# Side-chain edits at the interface of a nanobody and a fish pyrin domain

The target comes from a pyrin domain-containing protein of percomorph fishes (Percomorphaceae) and may represent a single domain of it. The site considered here spans several helices and their adjoining loops, and mixes hydrophobic with polar side chains.

Target sequence: MTTFTEVLLQTLEDLGDDDFKKFKWYLWQKGALDGFPEIGKSRLENADRLDTVDQMVQTYGTNTVKVTRIVLVKINQNNLPNPSESDLHRALHHRGRDWRGQ

The binder is a nanobody (VHH) of 121 residues, with this starting sequence: QLQLVETGGGLVKPGGSLRLSCVVSGFTVSNHTMAWVRQAPGKELEWVSSIYAFFELIYYEDSVKGRFTISTDNAKNTLYLQMSSLKPEDTAVYYCARAARPGSRLDYDHWGQGTQVTVSS

Co-folded model of the target and the binder:
């Protein structure tokens, strides 16, 4: 059984560096978290993914999954525009050899 | 070893319904962003829908909203796409895919073989 902190760590490990930077940025933005308190920038600006999970669990406790969801929505709104056919084609061609399972 | 296997495609008349299934092995389907991506004849790949079930995040391409429903069954480790009110322009090979990163609609690290959906009179 995988714990929620292990799923959260994997989620942050799967983020690219730009999205992880945005993730931390939203955590320290006053008012960005639907009423949950921000984490001070000094605690997060040099934090790696594991440190960030620890800070979130310490700050939010059982609400950590809810806060993660809030931040992922904000990141996804910035990263999930309706992609043009050209943008999707270019990205999937970059990965196209993997998609055939060959 | 990671495997994604799609089934449930077929021939259906306009207005009809189909349910696609993607049986996943090698990872827990709810712990990743999963997607359906389709390719119509002569066209480029098109993202259709994504789900990150652990965080209850679901997204749809505009043309399928209200007609398609993405879901998972964690007990069977299976991703579904329920398609209704099907139109000829929904004709495509449908692929089950795992996003390389949470929320990405452009980068996929694992794919199924695809299942053909044909909507025709």
């Amino acid at each position: 059984m995988t714990t929620f902190t292990e799923v959260l760590l994997q989620t942050l490990e799967d983020l690219g560096d730009d999205d992880f930077k945005k993730f931390k940025w939203y955590l320290w933005q006053k008012g960005a978290l639907d009423g949950f308190p921000e984490i001070g920038k000094s605690r997060l600006e040099n934090a790696d993914r594991l440190d960030t999970v620890d800070q979130m669990v310490q700050t939010y406790g059982t609400n950590t999954v809810k806060v993660t969801r809030i931040v992922l929505v904000k990141i996804n709104q910035n990263n999930l525009p309706n992609p043009s056919e050209s943008d999707l084609h270019r990205a999937l061609h970059h990965r196209g050899r993997d998609w055939r399972g060959q | 070893q990671l495997q994604l296997v799609e089934t449930g495609g077929g021939l259906v008349k306009p207005g009809g319904s189909l349910r696609l299934s993607c049986v996943v092995s090698g990872f827990t389907v709810s712990n990743h962003t999963m997607a359906w991506v389709r390719q119509a004849p002569g066209k480029e790949l098109e993202w259709v829908s994504s789900i990150y079930a652990f965080f209850e995040l679901i997204y749809y391409e505009d043309s399928v909203k209200g007609r398609f429903t993405i879901s998972t069954d964690n007990a069977k480790n299976t991703l579904y796409l329920q398609m209704s009110s099907l139109k000829p322009e929904d004709t495509a090979v449908y692929y089950c895919a795992r996003a390389a990163r949470p929320g990405s609609r452009l980068d996929y690290d694992h794919w199924g073989q695809g299942t053909q959906v044909t909507v025709s009179s």

All structures and effects on binding are computed, and none has been measured. Numbering is sequential along each chain and follows no antibody scheme.

At the start, the binder's second complementarity-determining loop (CDR2) lays Phe54, Phe55 and Leu57 against the target's helices, while Asn31 of CDR1 meets target Val7 and Pro102 of CDR3 meets target Thr11, Asp14 and Leu15. Each variant edits the template, meaning the best binder so far.

## 1. Position 106

With aspartate in place of Leu106 in CDR3, predicted affinity rises. Leucine packs against target Pro83, whereas aspartate only grazes Pro83, Leu88 and Ala91. A polar group may suit a largely exposed position, although no new contact explains the gain. The edit is carried forward.

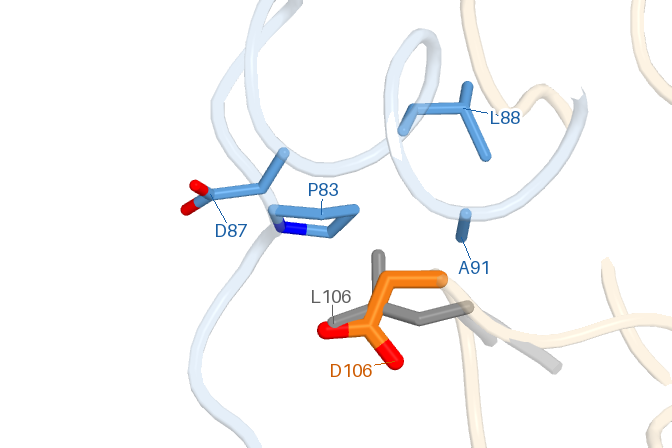
Aspartate (orange) in place of Leu106 (gray), with target Pro83, Asp87, Leu88 and Ala91 (blue). The close-ups each come from a single predicted structure, whose polar contacts are dashed; the text counts only contacts that most of the models share.

## 2. Positions 52 and 103

With phenylalanine introduced in place of both Tyr52 (CDR2) and Gly103 (CDR3), computed affinity increases. Position 52 exchanges a hydrogen bond to target Thr11 for packing. Where glycine merely brushed target Asn76, Phe103 lies against Leu15, Leu72, Ile75 and Asn76, plausibly burying hydrophobic surface. The pose shifts, and binder Tyr108 leaves target Leu92. Neither edit can take sole credit, and both enter the template.

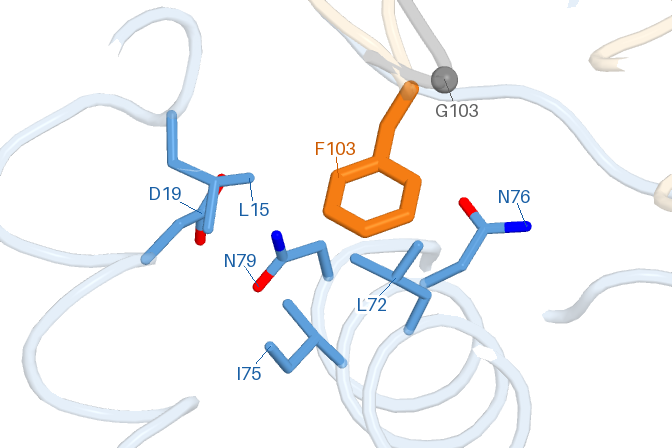
Phenylalanine in place of Gly103 near target Leu15, Leu72, Ile75 and Asn76, with the old binder overlaid on the new pose.

## 3. Position 108

Aspartate in place of Tyr108 in CDR3 is predicted to weaken binding relative to the template. Neither residue holds a steady contact with the target, so local contacts do not explain the loss. The binder adopts a different pose, perhaps because the ring helps to shape CDR3.

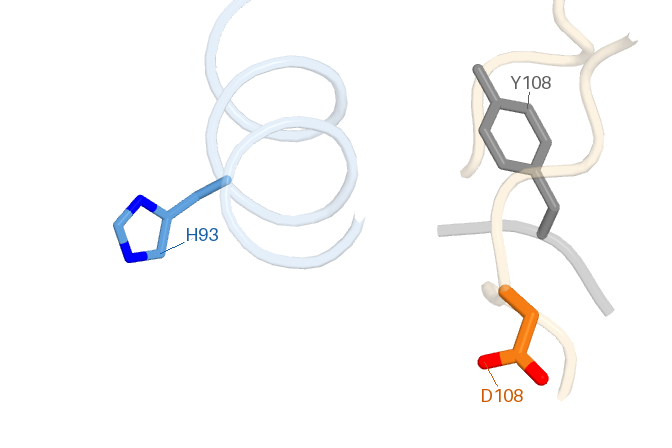
Aspartate in place of Tyr108, with target His93.

## 4. Positions 105 and 106

Phenylalanine in place of Arg105 with glutamate in place of Asp106, both in CDR3, probably impairs modelled binding. The old residues make only glancing contacts. In a shifted pose, Phe105 rests on target Asn79, Leu80 and Pro81, while Glu106 meets target Ala91 and approaches Asp87. Repulsion between the carboxylates may outweigh the added packing.

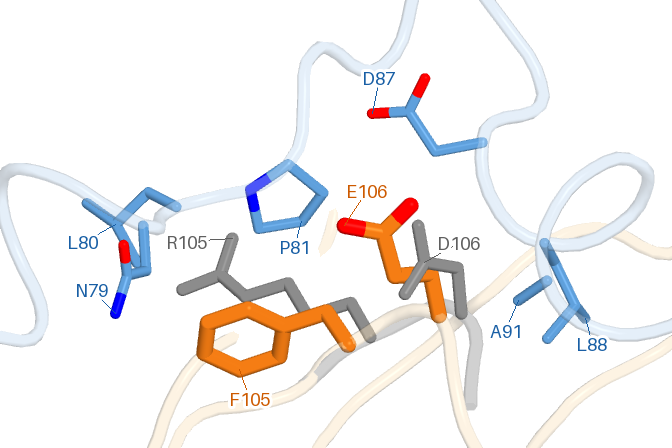
Phenylalanine and glutamate in place of Arg105 and Asp106 near target Leu80, Pro81, Asp87 and Ala91, overlaid in the new pose.

## 5. Positions 103 and 105

For the variant with glycine in place of Phe103 and histidine in place of Arg105, predicted affinity stays about level. The ring's hydrophobic contacts disappear, but in a different pose His105 packs against target Asn79, Leu80 and Pro81 and forms a backbone-to-backbone hydrogen bond with Asn82. The changes may offset each other, and the template is retained.

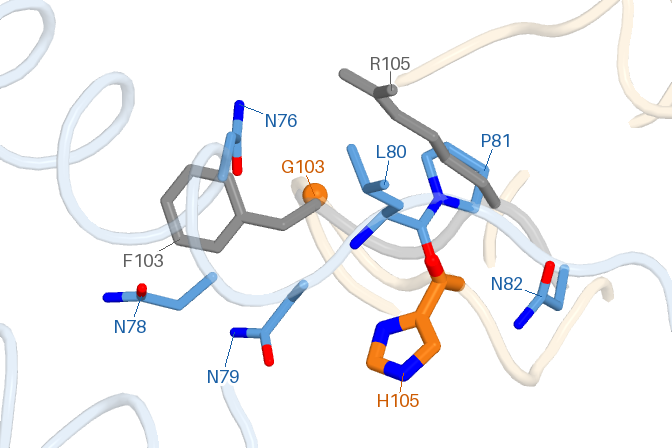
Glycine and histidine in place of Phe103 and Arg105 near target Asn76, Leu80 and Asn82, overlaid in the new pose.

## 6. Positions 57 and 58

With glycine in place of Leu57 and threonine in place of Ile58 in CDR2, expected affinity falls sharply, and no reliable pose emerges. Leu57 had covered target Arg69 and Leu72, while Ile58 had no stable contact. Lost packing and a more flexible backbone are plausible causes, but the edits are not separated.

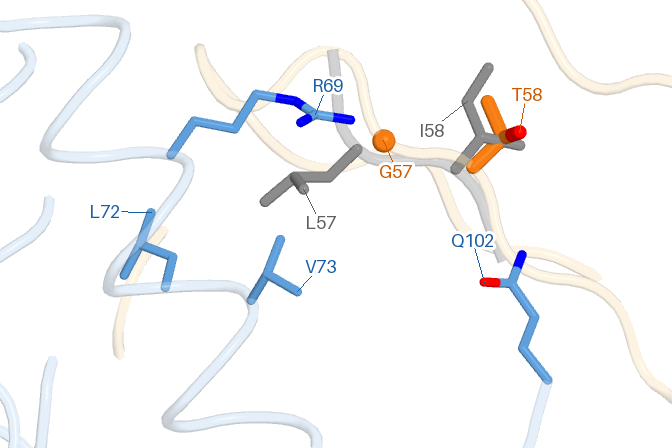
Glycine and threonine in place of Leu57 and Ile58, laid onto the template's pose near target Arg69, Leu72 and Val73.

## 7. Position 52

Asparagine in place of Phe52 weakens computed binding. Packing against target Thr11 is lost, and as the pose shifts, binder Phe103 leaves target Leu15 and Ile75, while binder Leu57 slides from target Leu72 to Val73. The ring at 52 may therefore help to seat both loops.

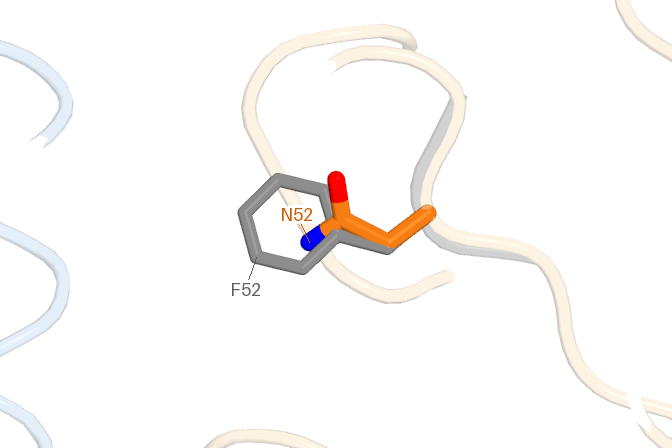
Asparagine in place of Phe52, with no target residue near enough to be drawn.

## 8. Positions 58 and 59

Tyrosine in place of Ile58 with lysine in place of Tyr59, both in CDR2, is predicted to impair binding. Tyr59 had packed against and hydrogen-bonded to target Asn76. In a different pose, Lys59 lies along target Asn78, Asn79 and Leu80, and Tyr58 skims that leucine. These contacts seem a poor exchange, though either edit could be responsible.

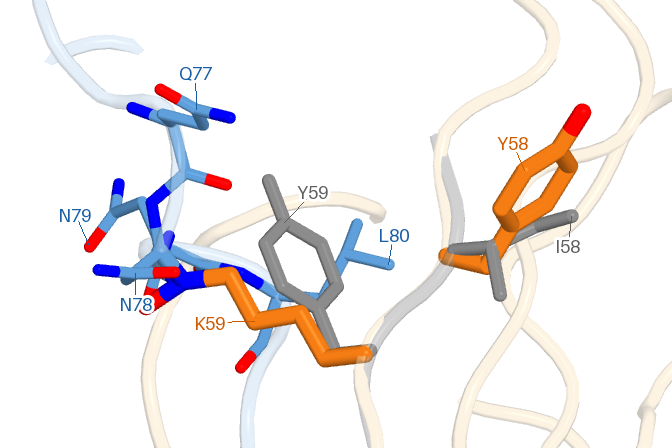
Tyrosine and lysine in place of Ile58 and Tyr59 near target Asn78, Asn79 and Leu80, overlaid in the new pose.

## 9. Positions 54 and 103

For methionine in place of Phe54 with valine in place of Phe103, modelled affinity falls. Methionine keeps target Phe4 and Val7 but loses Val65. In the altered pose, valine meets target Asp14 through packing and a backbone hydrogen bond, abandoning the patch around Leu15. Both edits may leave hydrophobic surface less well covered.

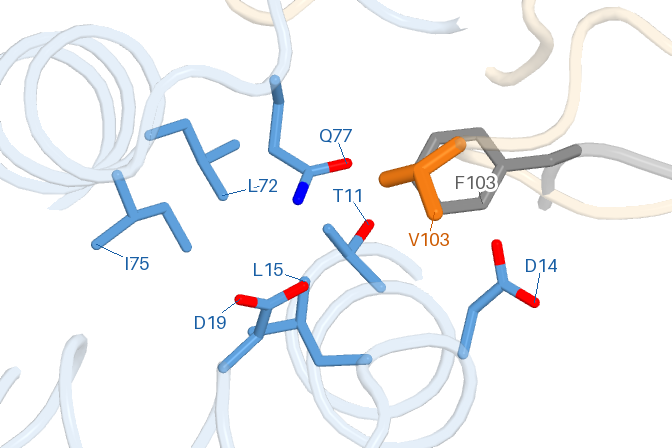
Valine in place of Phe103, with target Asp14, Leu15, Leu72 and Ile75.

## 10. Position 56

With aspartate in place of Glu56 in CDR2, predicted affinity holds roughly steady. Despite a shift in pose, both residues form a backbone hydrogen bond to target Arg69, which presumably makes side-chain length unimportant. The template keeps glutamate.

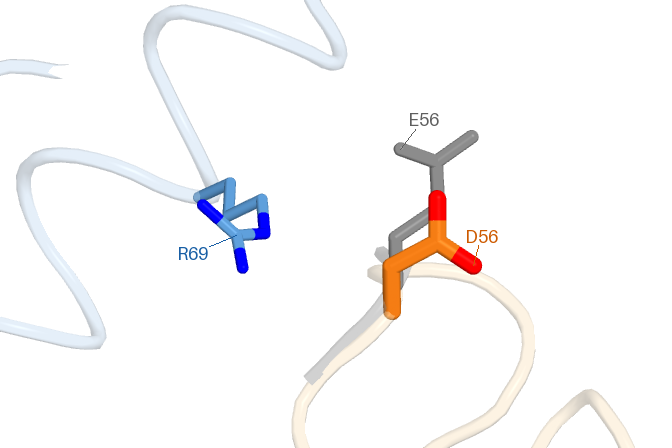
Aspartate in place of Glu56, with target Arg69.

## 11. Position 52

Leucine in place of Phe52 is computed to bind more weakly than the template. The pose shifts, and leucine gives up target Thr11 while scarcely reaching Leu72. Together with the asparagine variant, this suggests that the flat ring supplies a shape that hydrophobicity alone cannot replace.

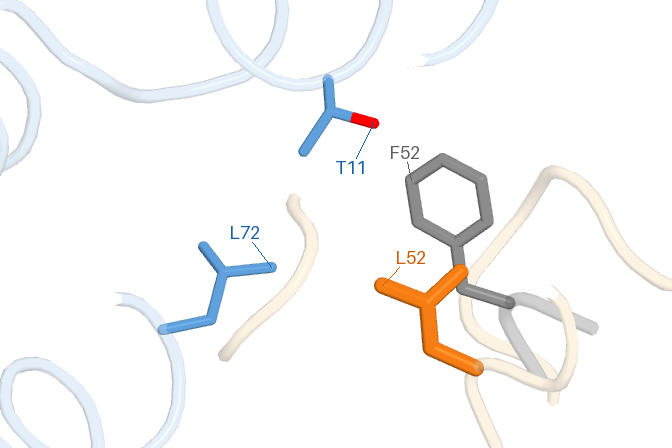
Leucine in place of Phe52, with target Thr11 and Leu72.

## 12. Positions 59 and 105

Phenylalanine in place of Tyr59 with methionine in place of Arg105 is a probable setback for predicted affinity. Position 59 loses its hydroxyl and its hydrogen bond to target Asn76, and both new side chains settle on target Leu80. The accompanying shift may be the real cost, since binder Glu56 loses its bond to target Arg69 and binder Phe103 leaves target Leu15 and Leu72.

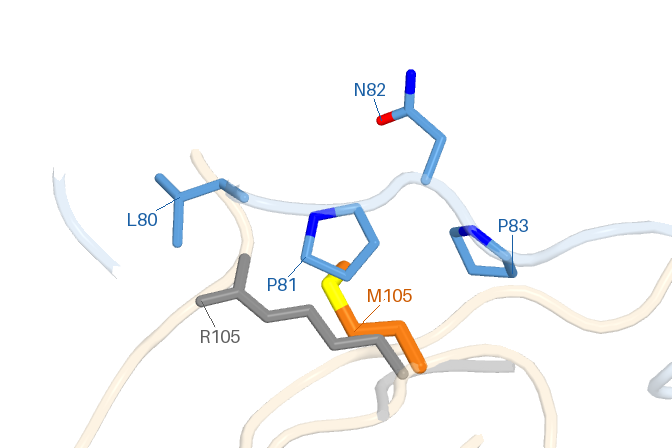
Methionine in place of Arg105 near target Leu80 and Pro81, overlaid in the new pose.

## 13. Position 108

For phenylalanine in place of Tyr108, expected affinity stays about level. Tyrosine has no persistent contact, whereas phenylalanine reaches target Trp99 in a shifted pose that parts binder Phe103 from target Leu15. Given the aspartate result, the ring appears to matter more than its hydroxyl. The template is unchanged.

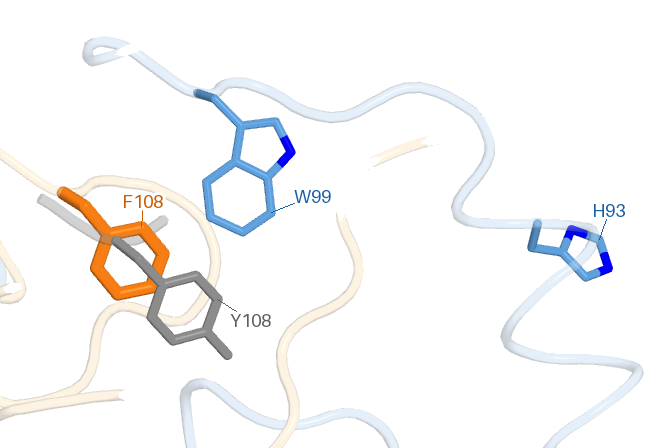
Phenylalanine in place of Tyr108, with target His93 and Trp99.

## 14. Position 55

With aspartate in place of Phe55, predicted affinity drops steeply, and the binder cannot be placed with confidence. Phe55 had nestled among target Thr11, Val65, Thr68, Arg69 and Leu72, with a backbone hydrogen bond to Arg69. A small carboxylate would fill this space poorly and be costly to strip of water, even beside an arginine.

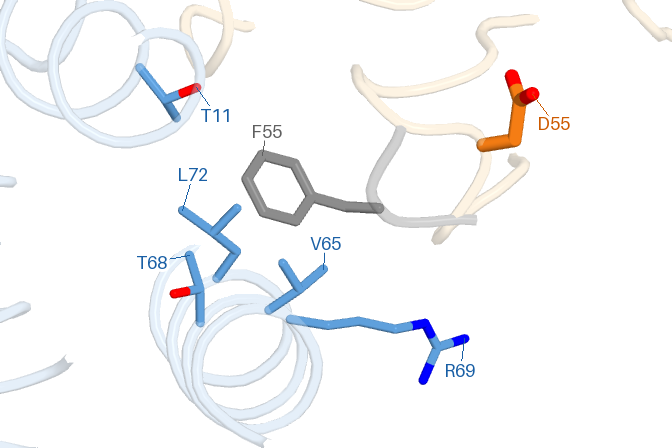
Aspartate in place of Phe55, laid onto the template's pose among target Thr11, Val65, Thr68, Arg69 and Leu72.

## 15. Position 106

Glycine in place of Asp106 improves computed binding. Aspartate had lightly touched target Leu92 and Arg97, and glycine, in a different pose, only brushes Leu80. The benefit is probably indirect, with a freer backbone letting neighbouring CDR3 residues settle against the target. This variant becomes the template.

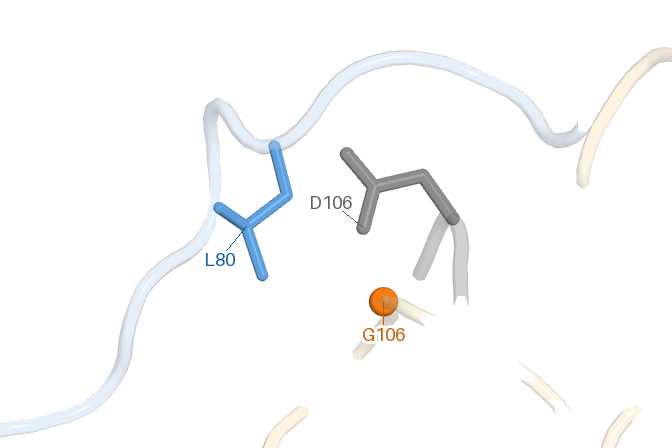
Glycine in place of Asp106 near target Leu80, overlaid in the new pose.

## 16. Position 31

Valine in place of Asn31 in CDR1 is expected to impair binding. Both residues pack against target Val7, so the contacts leave the loss unexplained. Valine's branching next to the backbone may suit this loop less well.

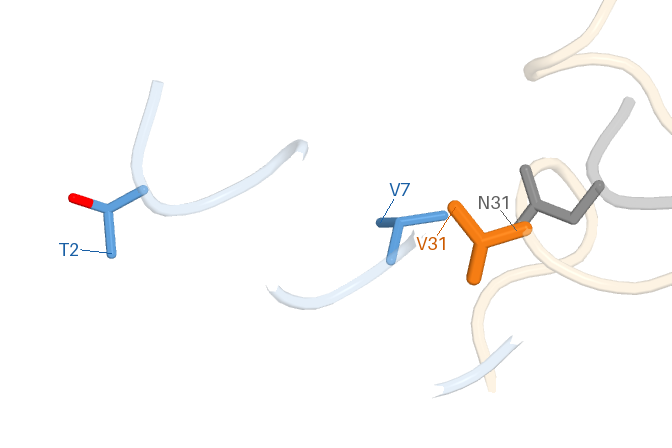
Valine in place of Asn31, with target Thr2 and Val7.

## 17. Position 104

For histidine in place of Ser104 in CDR3, modelled affinity falls. Serine hydrogen-bonds to target Asn76 and Asn78 and adds a backbone bond to Asn76. Histidine trades these for packing against target Leu80, and binder Phe103 loses target Gln77. The imidazole is probably too large for this compact polar network.

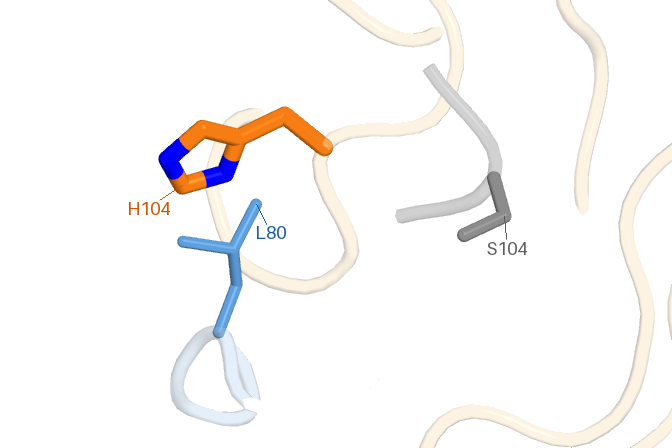
Histidine in place of Ser104 near target Leu80, overlaid in the new pose.

## 18. Position 31

With phenylalanine in place of Asn31, predicted affinity falls markedly. Contact with target Val7 persists, but the pose shifts. Binder Phe55 and Pro102 lose packing against target Arg69 and Leu72 respectively, and binder Ser104 loses its backbone bond to target Asn76. Bulk in CDR1 may lever the other loops out of position.

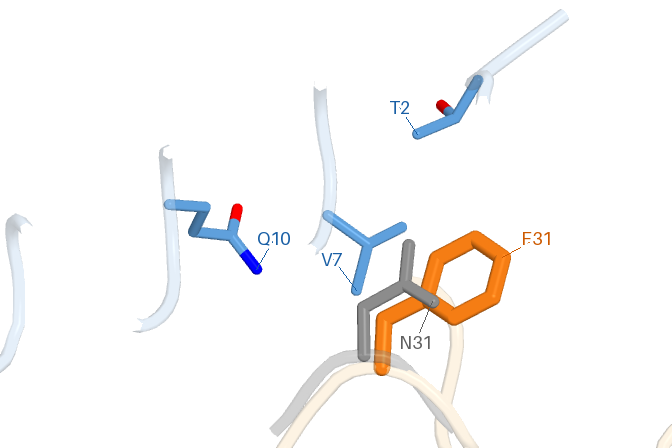
Phenylalanine in place of Asn31, with target Thr2, Val7 and Gln10.

## 19. Positions 31 and 102

Tryptophan in place of both Asn31 and Pro102 greatly weakens computed binding. Trp31 reaches target Thr2 as well as Val7, while Trp102 keeps target Leu15 and Leu72 but loses Thr11 and Asp14. In the shifted pose, binder Phe103 also leaves target Asp19 and Gln77. Crowding is plausible at either position, and their effects cannot be separated.

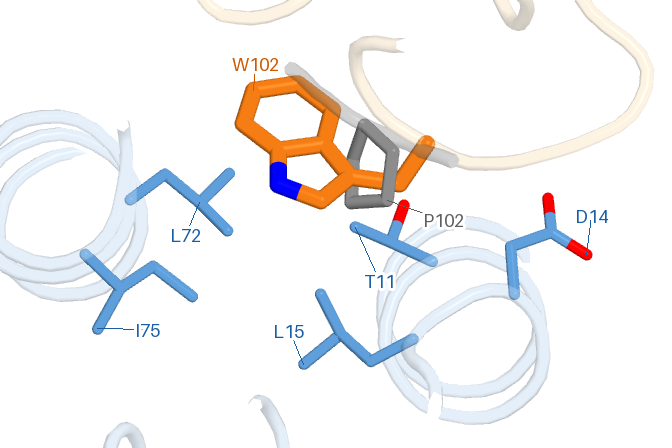
Tryptophan in place of Pro102, with target Thr11, Asp14, Leu15 and Leu72.

## The preferred design and what the target favors

The best design is variant 15, which carries Phe52, Phe103 and Gly106. It has a confidently modelled interface and is predicted to bind far better than the start.

Final sequence: QLQLVETGGGLVKPGGSLRLSCVVSGFTVSNHTMAWVRQAPGKELEWVSSIFAFFELIYYEDSVKGRFTISTDNAKNTLYLQMSSLKPEDTAVYYCARAARPFSRGDYDHWGQGTQVTVSS

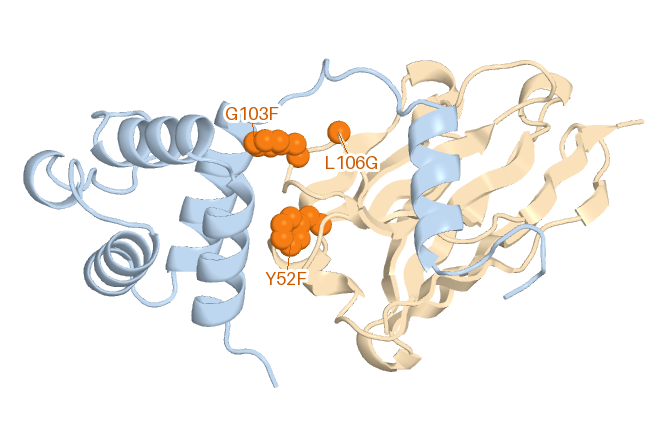
The final complex, with the target in pale blue, the binder in pale orange and side chains that differ from the start as orange spheres.

The predictions favor a hydrophobic CDR2, with Phe54 against target Phe4, Val7 and Val65, and Phe55 and Leu57 against target Arg69 and Leu72. Binder position 52 does better with phenylalanine than with leucine or asparagine, whereas position 56, which bonds through its backbone, accepts either acidic residue.

In CDR3, the favored arrangement places a compact Pro102 and an aromatic Phe103 around target Leu15, a small hydrogen-bonding Ser104 at target Asn76 and Asn78, glycine at 106 and a ring at 108. Binder Arg105 bonds to the backbone of target Asn78, and the framework residues Leu45, Tyr95 and Trp111 cover target Leu88.

The predictions argue against a carboxylate at binder position 55 or 108, against shrinking 57 and 58 together, and against hydrophobic or bulky replacements for Asn31. Extra packing near target Leu80 brings no predicted gain in the variants that acquire it, so preserving the fit on the helices is the better-supported choice.